A nanobody against the N-terminal domain of RimO

The surface covered by the starting nanobody ran along one helix of the target and across the neighbouring strand and loops, mixing hydrophobic patches with charged side chains. The target was the MTTase N-terminal domain of RimO, the ribosomal protein uS12 methylthiotransferase, from Trichormus variabilis.

Target sequence: PTIAISHLGCEKNRIDTEHMLGLLVKAGYGVDTNEELADYVIVNTCSFIESAREESVKTLVELAEANKKIVITGCMAQHFQTQLLEELPEAVAVVGTGDYHKIVNVIERAEQ

Starting nanobody: QVQLVESGGGLVQAGGSLRLSCAASGFISDISLTHWYRQAPGKEREWVAAILARSGETHYADSVKGRFTISRDNAKNTVYLQMNSLKPEDTAVYYCNVEDFGYGYKGRSYWGQGTQVTVSS

Computed backbone of the complex, before any changes:
Amino acid sequence: PTIAISHLGCEKNRIDTEHMLGLLVKAGYGVDTNEELADYVIVNTCSFIESAREESVKTLVELAEANKKIVITGCMAQHFQTQLLEELPEAVAVVGTGDYHKIVNVIERAEQ
Amino acid sequence: QVQLVESGGGLVQAGGSLRLSCAASGFISDISLTHWYRQAPGKEREWVAAILARSGETHYADSVKGRFTISRDNAKNTVYLQMNSLKPEDTAVYYCNVEDFGYGYKGRSYWGQGTQVTVSS
Repeated sequence: PTIAISHLGCEKNRIDTEHMLGLLVKAGYGVDTNEELADYVIVNTCSFIESAREESVKTLVELAEANKKIVITGCMAQHFQTQLLEELPEAVAVVGTGDYHKIVNVIERAEQ
Repeated sequence: QVQLVESGGGLVQAGGSLRLSCAASGFISDISLTHWYRQAPGKEREWVAAILARSGETHYADSVKGRFTISRDNAKNTVYLQMNSLKPEDTAVYYCNVEDFGYGYKGRSYWGQGTQVTVSS
């Protein structure tokens, strides 16, 4: 399957995004920038700055309207956790900031 | 905007070596991933190797582990694929692909036109 990553926002998320890229490639997933054709979209969110939070929400809504399988990670995922799943049923998982290392397991479970 | 130019392909005897280059013209963020793919006649395109721009972490397909090495020269904005112990089954067009996930802009995918590698027995 093909995985796209949407990197939203703040400088602090860059290292986490690169870490997730490495794990996904090692596991054999196709990783690219094509959100429209990807099987899964990982949205690395930020919630500390209002404009970045608004951008994260807009992106999640747009992907949900396109019926994409969404994995939410980053600061919004850490802060809101299960509330995000209730409000966005298209999300297949929410991965907090301490749990980036679990990204491959999360995708594997969603495949099954 | 960004152009990728592959070079270094050619005809080589089995057991030989080649070094492919992928030179980028333009800005690529450090949240990016460079892949090499290859496609032999009549086969599907096959992933070969990847390198992460910031960490330099490398990954390889099982068919090339121990024989191929991907590397990056940041000063020249160039990624290399060192191919050693070449086999006839390595014969293919090799493509460089950069997936730039961006900072301050939407992610972008770039492809080179490919370079032919032919390994004779």

All structures and binding effects described here were predicted by computer, and none was measured. Residues are numbered sequentially along each chain, without an antibody numbering scheme. Substitutions always refer to the binder, and target residues are labelled as such. Each candidate was made from, and compared with, the best design so far, called the parent.

1. The first candidate was I31->A/L52->P/G102->S. I31, in CDR1, had packed against target H7 and R14, L52 in CDR2 against target E18 and G22, and G102 in CDR3 had grazed target H7. It scored far below the parent, with no reliable binding pose. Alanine may have left a gap and proline may have strained CDR2, but their effects could not be separated.

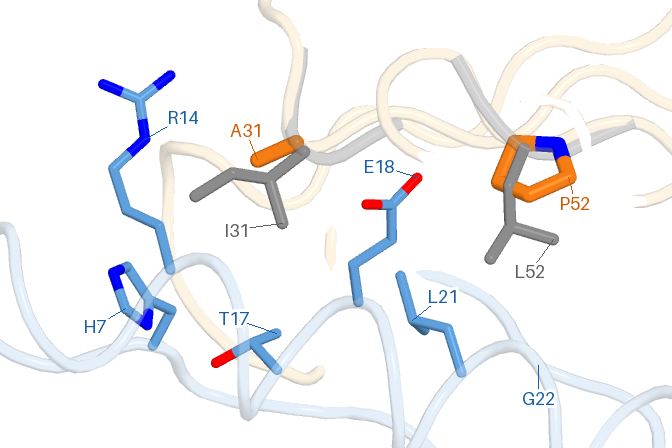
I31->A and L52->P laid onto the parent's pose near target H7, R14, E18 and G22, with old side chains gray, new ones orange and target residues blue. Each close-up shows one of several predicted models, with close polar atoms joined by dashes; only those that persist from model to model count as bonds in the text.

2. I31->T changed only the residue lying against target H7 and R14. The predicted effect was strongly negative, and the binder could not be placed with confidence. Threonine is branched like isoleucine but smaller and more polar, so this spot probably needed nonpolar bulk.

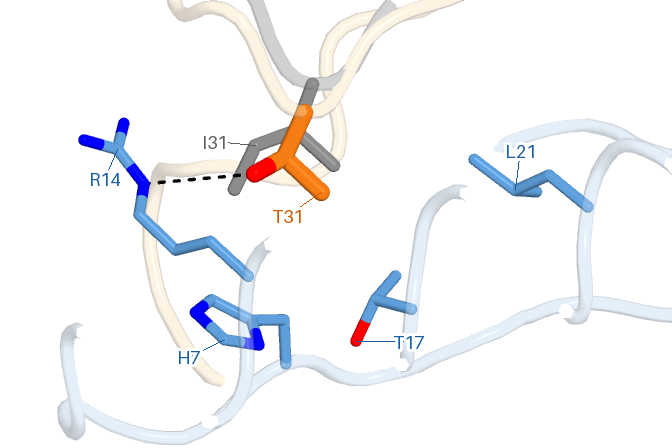
I31->T beside target H7, R14, T17 and L21.

3. Next came R54->S/S55->R/S109->T. In CDR2, R54 had rested on target I15 and E18, and both it and S55 had hydrogen-bonded to target E18; S109 had only brushed target T33. The set was expected to hurt binding, and its pose was uncertain. Moving the arginine along by one position may have disturbed the fit around target E18.

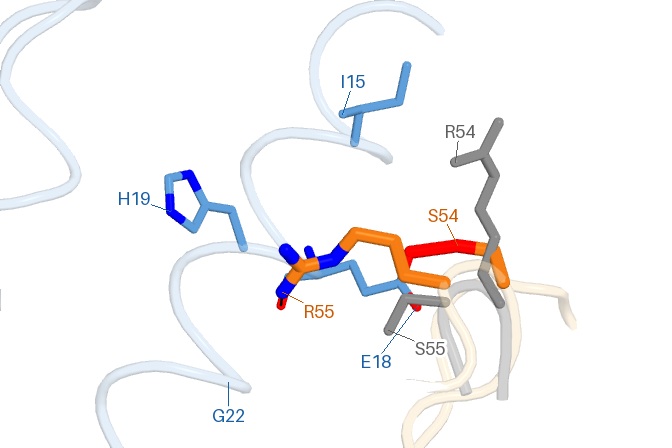
R54->S and S55->R near target I15, E18, H19 and G22.

4. L52->T/F101->I/Y103->G replaced the leucine on target E18 and G22, a CDR3 phenylalanine lying across target I5, L21, V31, D32 and T33, and a tyrosine skimming target H7, E11 and R14. This candidate was far inferior by the score. No dependable pose emerged, plausibly because every substitution removed packing surface.

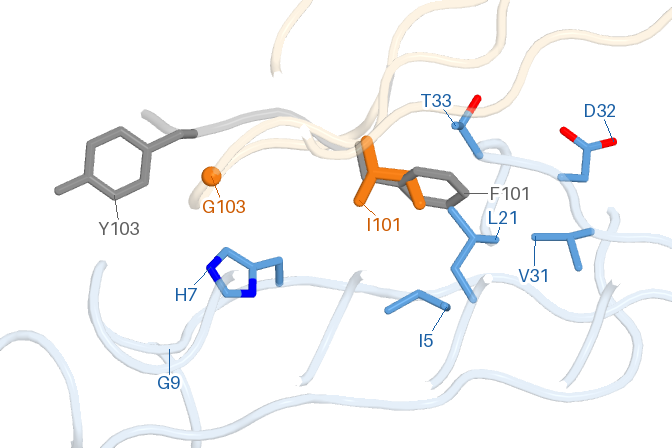
F101->I and Y103->G near target I5, H7, L21, V31, D32 and T33.

5. In E57->Y/G102->R/R108->F, the old residues had made only glancing contact, with target G22, H7 and T33 respectively. The combination was predicted to be harmful and gave no trustworthy pose. Such faint contacts did not explain the result.

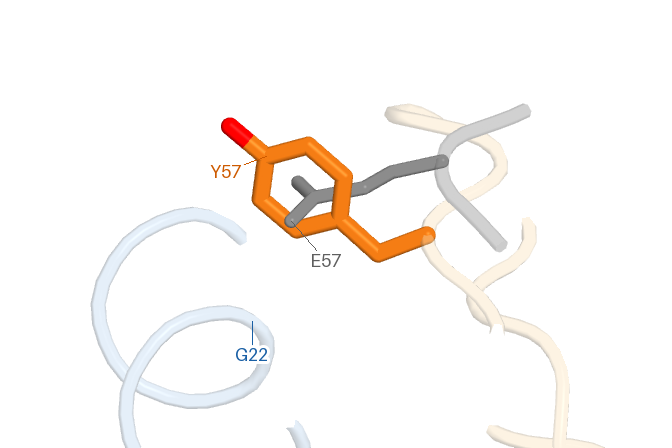
E57->Y beside target G22.

6. E99->Q/K106->N/R108->K altered CDR3. E99 had packed on target D32 and hydrogen-bonded to target T33, K106 had lacked a steady partner, and R108 had grazed target T33. The candidate scored above the parent and replaced it. Q99 hydrogen-bonded to the backbone of target V31 and packed on target T33, N106 lightly touched target T33 to E35, and K108 stayed peripheral. Binder G104 also gained a backbone hydrogen bond with target H7. Trading an acid for a hydrogen-bond donor near target D32 may have helped, although that substitution was not tested alone.

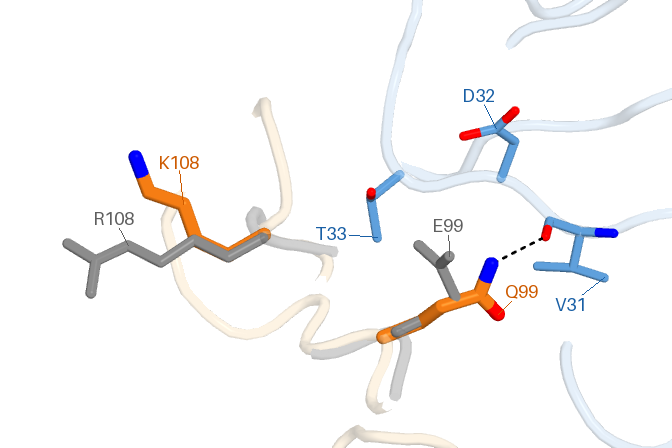
E99->Q and R108->K near target V31, D32 and T33.

7. L52->R put a long, charged side chain where leucine had covered target E18 and G22. It was expected to hurt badly, and no convincing pose was found. The nearby glutamate might have suggested a salt bridge, but the close approach to the helix at target G22 probably suited a compact hydrophobic residue.

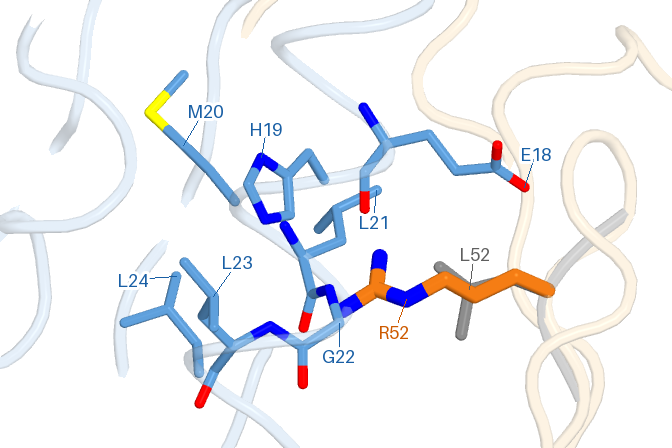
L52->R laid onto the parent's pose beside target E18, L21 and G22.

8. The next candidate was E57->S/F101->Y/G104->R. E57 had grazed target G22, F101 had filled the patch around target I5, L21 and T33, and G104 had paired with the backbone of target H7. The predicted effect was positive, and this became the parent. Y101 kept much of the ring's packing and hydrogen-bonded to the backbone of target D32, while S57 had no steady contact. R104 formed a salt bridge with target E55, to which binder Y105 now hydrogen-bonded. Either set of new polar contacts could have contributed.

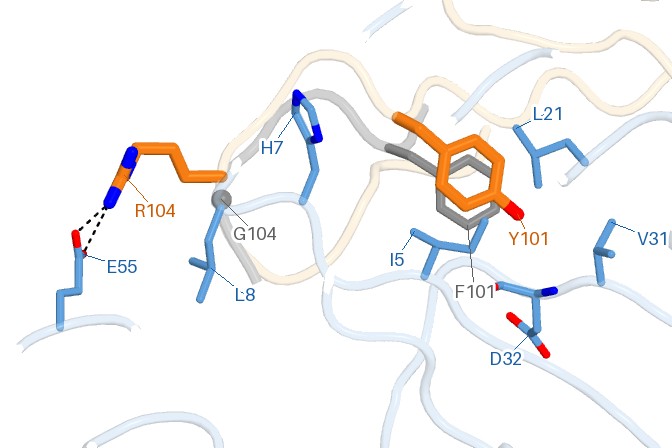
F101->Y and G104->R near target I5, H7, L21, D32 and E55.

9. I31->D/R54->N/Y101->S touched all three CDRs. In this parent, I31 had packed on target R14 and E18, R54 on target I15 and E18 while near the like charge of target R14, and Y101 on target I5, L21 and T33. The candidate fell far below the parent by the score, without a credible pose. Lost packing probably outweighed any relief of charge repulsion.

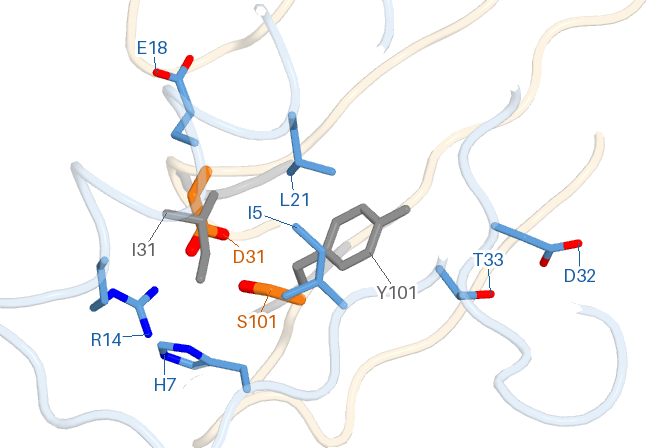
I31->D and Y101->S laid onto the parent's pose near target R14, E18, L21 and T33.

10. Y105->R exchanged a CDR3 tyrosine that had packed on target L8 and E55 and hydrogen-bonded to target E55 and the backbone of target H7. The substitution was predicted to be helpful and was carried forward. R105 packed on target E35 and T59 and formed salt bridges with target E35 and E62, while binder R104 settled against target E55. A long, positive side chain seemed well matched to this cluster of glutamates.

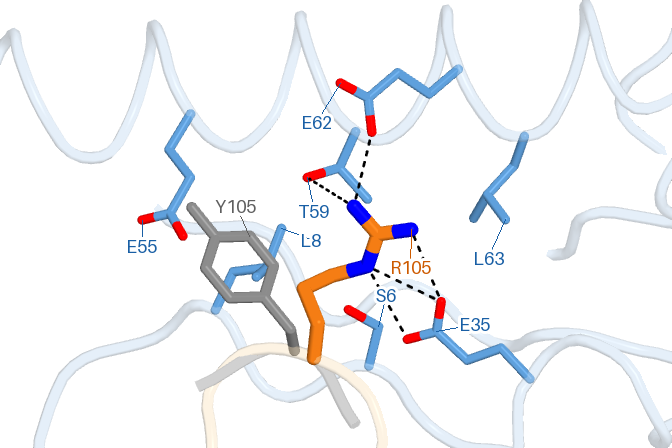
Y105->R among target L8, E35, E55, T59 and E62.

11. A50->D/Y101->H/Y103->F changed the tyrosine on target L21, D32 and T33, along with A50 and Y103, which had brushed target V25 and H7 respectively. The predicted effect was sharply negative, and the pose became unreliable. Aspartate may have been ill suited beside a valine, or histidine too small and polar for the hydrophobic patch.

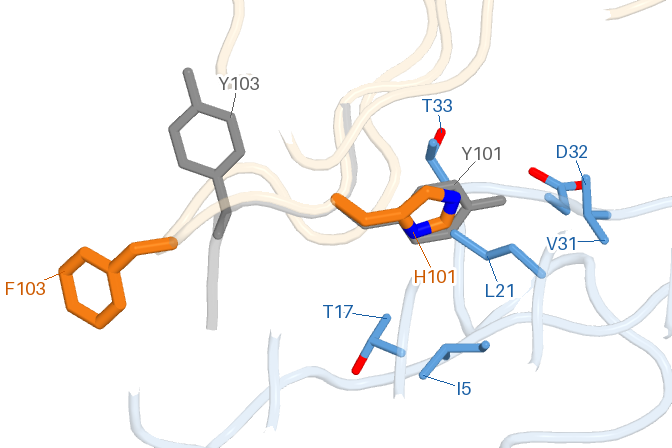
Y101->H and Y103->F laid onto the parent's pose near target I5, L21, D32 and T33.

12. Before I31->L/R105->F/G107->L, I31 had lain against target H7 and R14, R105 had bridged to target E35 and E62, and G107 had made a backbone hydrogen bond with target T33. The candidate was greatly inferior by the score. L31 kept its packing and added target T17 and E18, but F105 merely rested on target E55, and L107 packed on target T33 without the hydrogen bond. Binder L33 and L52 also lost packing. The missing polar contacts offered a likely explanation.

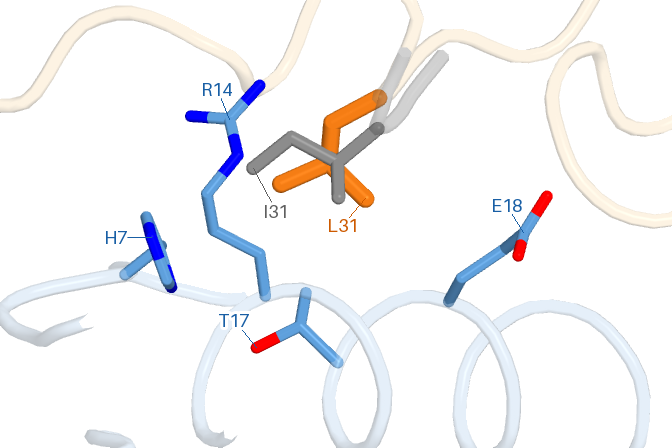
I31->L beside target H7, R14, T17 and E18.

13. Q99->N/Y101->L/S109->A replaced the glutamine on target V31 and T33, the tyrosine on target L21, D32 and T33, and a serine grazing target T33. Together they were expected to hurt considerably. N99 kept the hydrogen bond to the backbone of target V31 but no longer packed on that residue, L101 reached only target I5, and A109 remained marginal. Binder W47 and R105 lost packing too. The shorter side chains probably left the central patch underfilled.

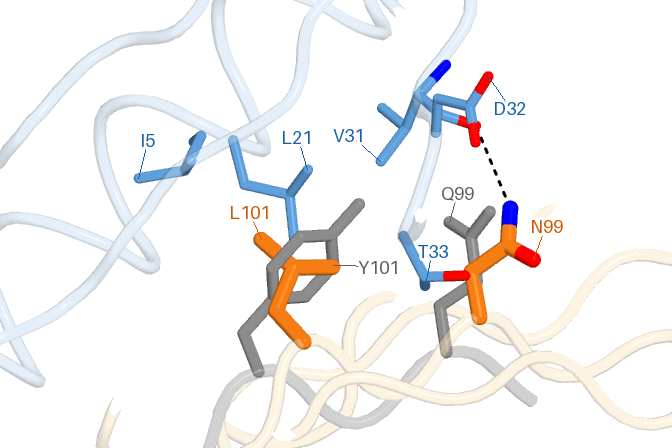
Q99->N and Y101->L near target I5, L21, V31, D32 and T33.

14. With I31->F/N106->H/K108->G, the contacts at stake were I31's packing on target H7 and R14, N106's hydrogen bonds with target E35, and K108's light touch on target T33. The candidate scored far below the parent and had no secure pose. The rings may have crowded sites that fitted isoleucine and asparagine.

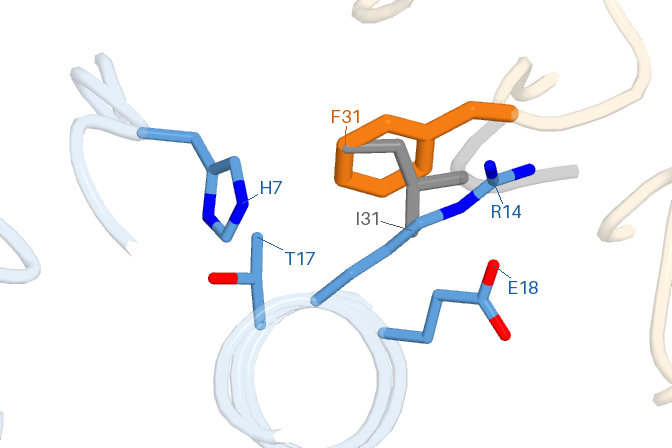
I31->F beside target H7, R14, T17 and E18.

15. L33->Y enlarged a CDR1 residue that had nestled against target L21 and V31. This was predicted to be very harmful, leaving the binder's position uncertain. The site probably had little room for a large ring with a polar tip.

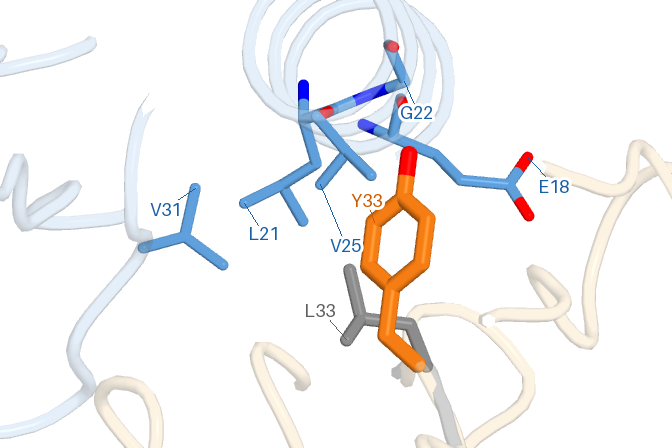
L33->Y laid onto the parent's pose near target L21, V25 and V31.

16. H59->N/N106->R/G107->S followed. H59, in CDR2, had packed on target V25 and K26, while N106 and G107 had hydrogen-bonded to target E35 and T33 respectively. The predicted effect was heavily negative, with no reliable pose. Reduced packing or a distorted CDR3 backbone could have been responsible; another arginine near the glutamates did not rescue the set.

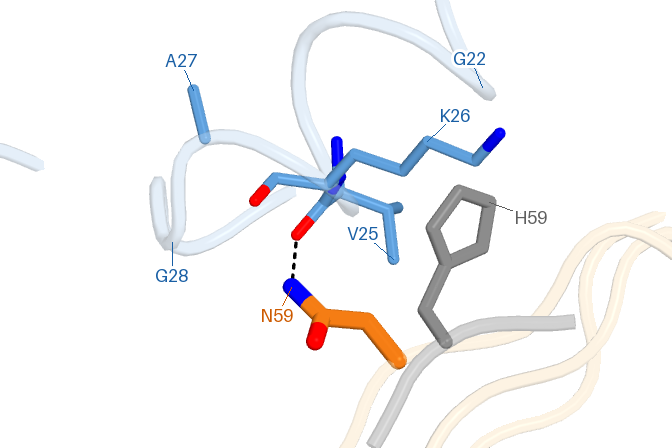
H59->N near target G22, V25 and K26.

17. L33->E/Q99->N/N106->L altered residues that had contacted target L21 and V31, target V31 and T33, and target E35, in that order. By the score it was much inferior, and it could not be confidently positioned. It put a charge on a hydrophobic patch and removed a hydrogen-bonding amide, either of which may have been costly.

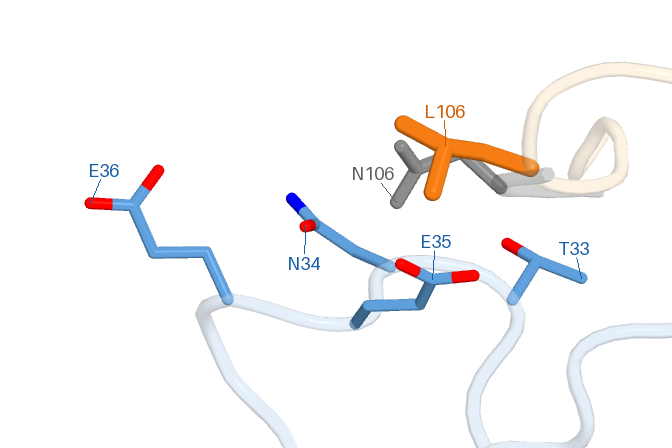
N106->L laid onto the parent's pose near target T33, N34, E35 and E36.

18. In Y101->N/N106->D/K108->E, Y101 had covered target L21, D32 and T33, N106 had bonded to target E35, and K108 had skimmed target T33. The set was expected to hurt severely and produced no convincing pose. The ring was gone, and the added acids were probably repelled by the acidic target loop.

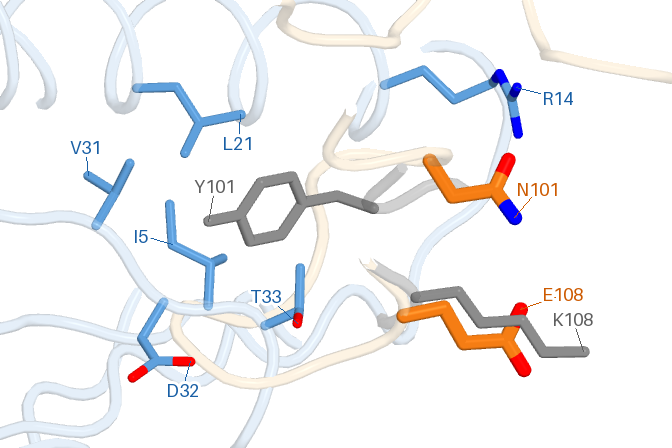
Y101->N and K108->E laid onto the parent's pose near target L21, V31, D32 and T33.

19. L33->N swapped the leucine on target L21 and V31 for a polar residue of similar size. It scored far below the parent, with no dependable pose. Alongside the tyrosine and glutamate results, this suggested that the site needed hydrophobic character as well as the right size.

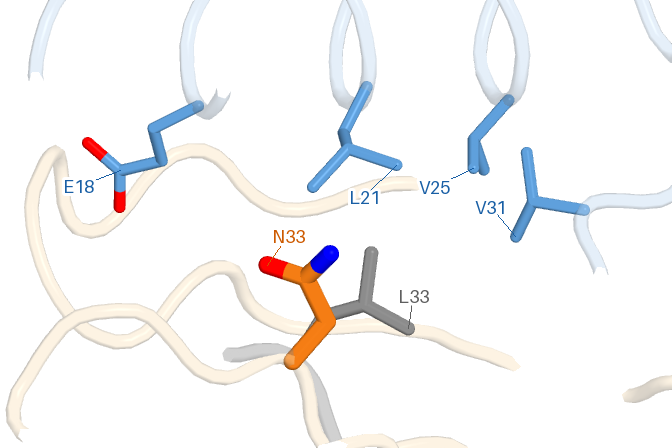
L33->N laid onto the parent's pose near target E18, L21, V25 and V31.

The best design overall was candidate 10, which carried E57->S/E99->Q/F101->Y/G104->R/Y105->R/K106->N/R108->K. It scored far above the starting nanobody, and its interface was predicted with confidence.

Final nanobody: QVQLVESGGGLVQAGGSLRLSCAASGFISDISLTHWYRQAPGKEREWVAAILARSGSTHYADSVKGRFTISRDNAKNTVYLQMNSLKPEDTAVYYCNVQDYGYRRNGKSYWGQGTQVTVSS

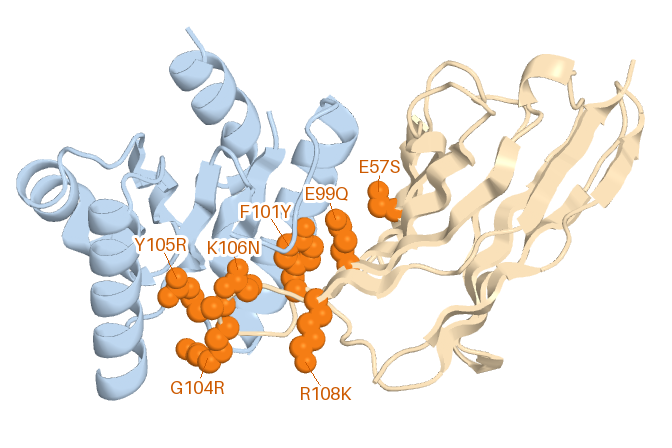
The final complex, with the target pale blue, the binder pale orange and side chains that differ from the start as orange spheres.

Against this target, the predictions favored a closely fitted hydrophobic centre: binder I31 on target H7 and R14, L33 on target L21 and V31, and L52 on target E18 and G22. Single substitutions at each were predicted to be very harmful. Binder W47 and H59 covered target V25, while D30, R54 and S55 supplied polar contacts to target R14, E11 and E18.

In CDR3, the predictions favored a neutral amide at 99, a large aromatic ring at 101, and arginines at 104 and 105 reaching target E55, E35 and E62, with N106 and G107 hydrogen-bonding along the target loop. Of these, only R105 was tested in isolation. The predictions argued against polar, charged or oversized residues at 31, 33 and 52 and, less directly, against shrinking the ring at 101 or placing acids beside target D32 and E35.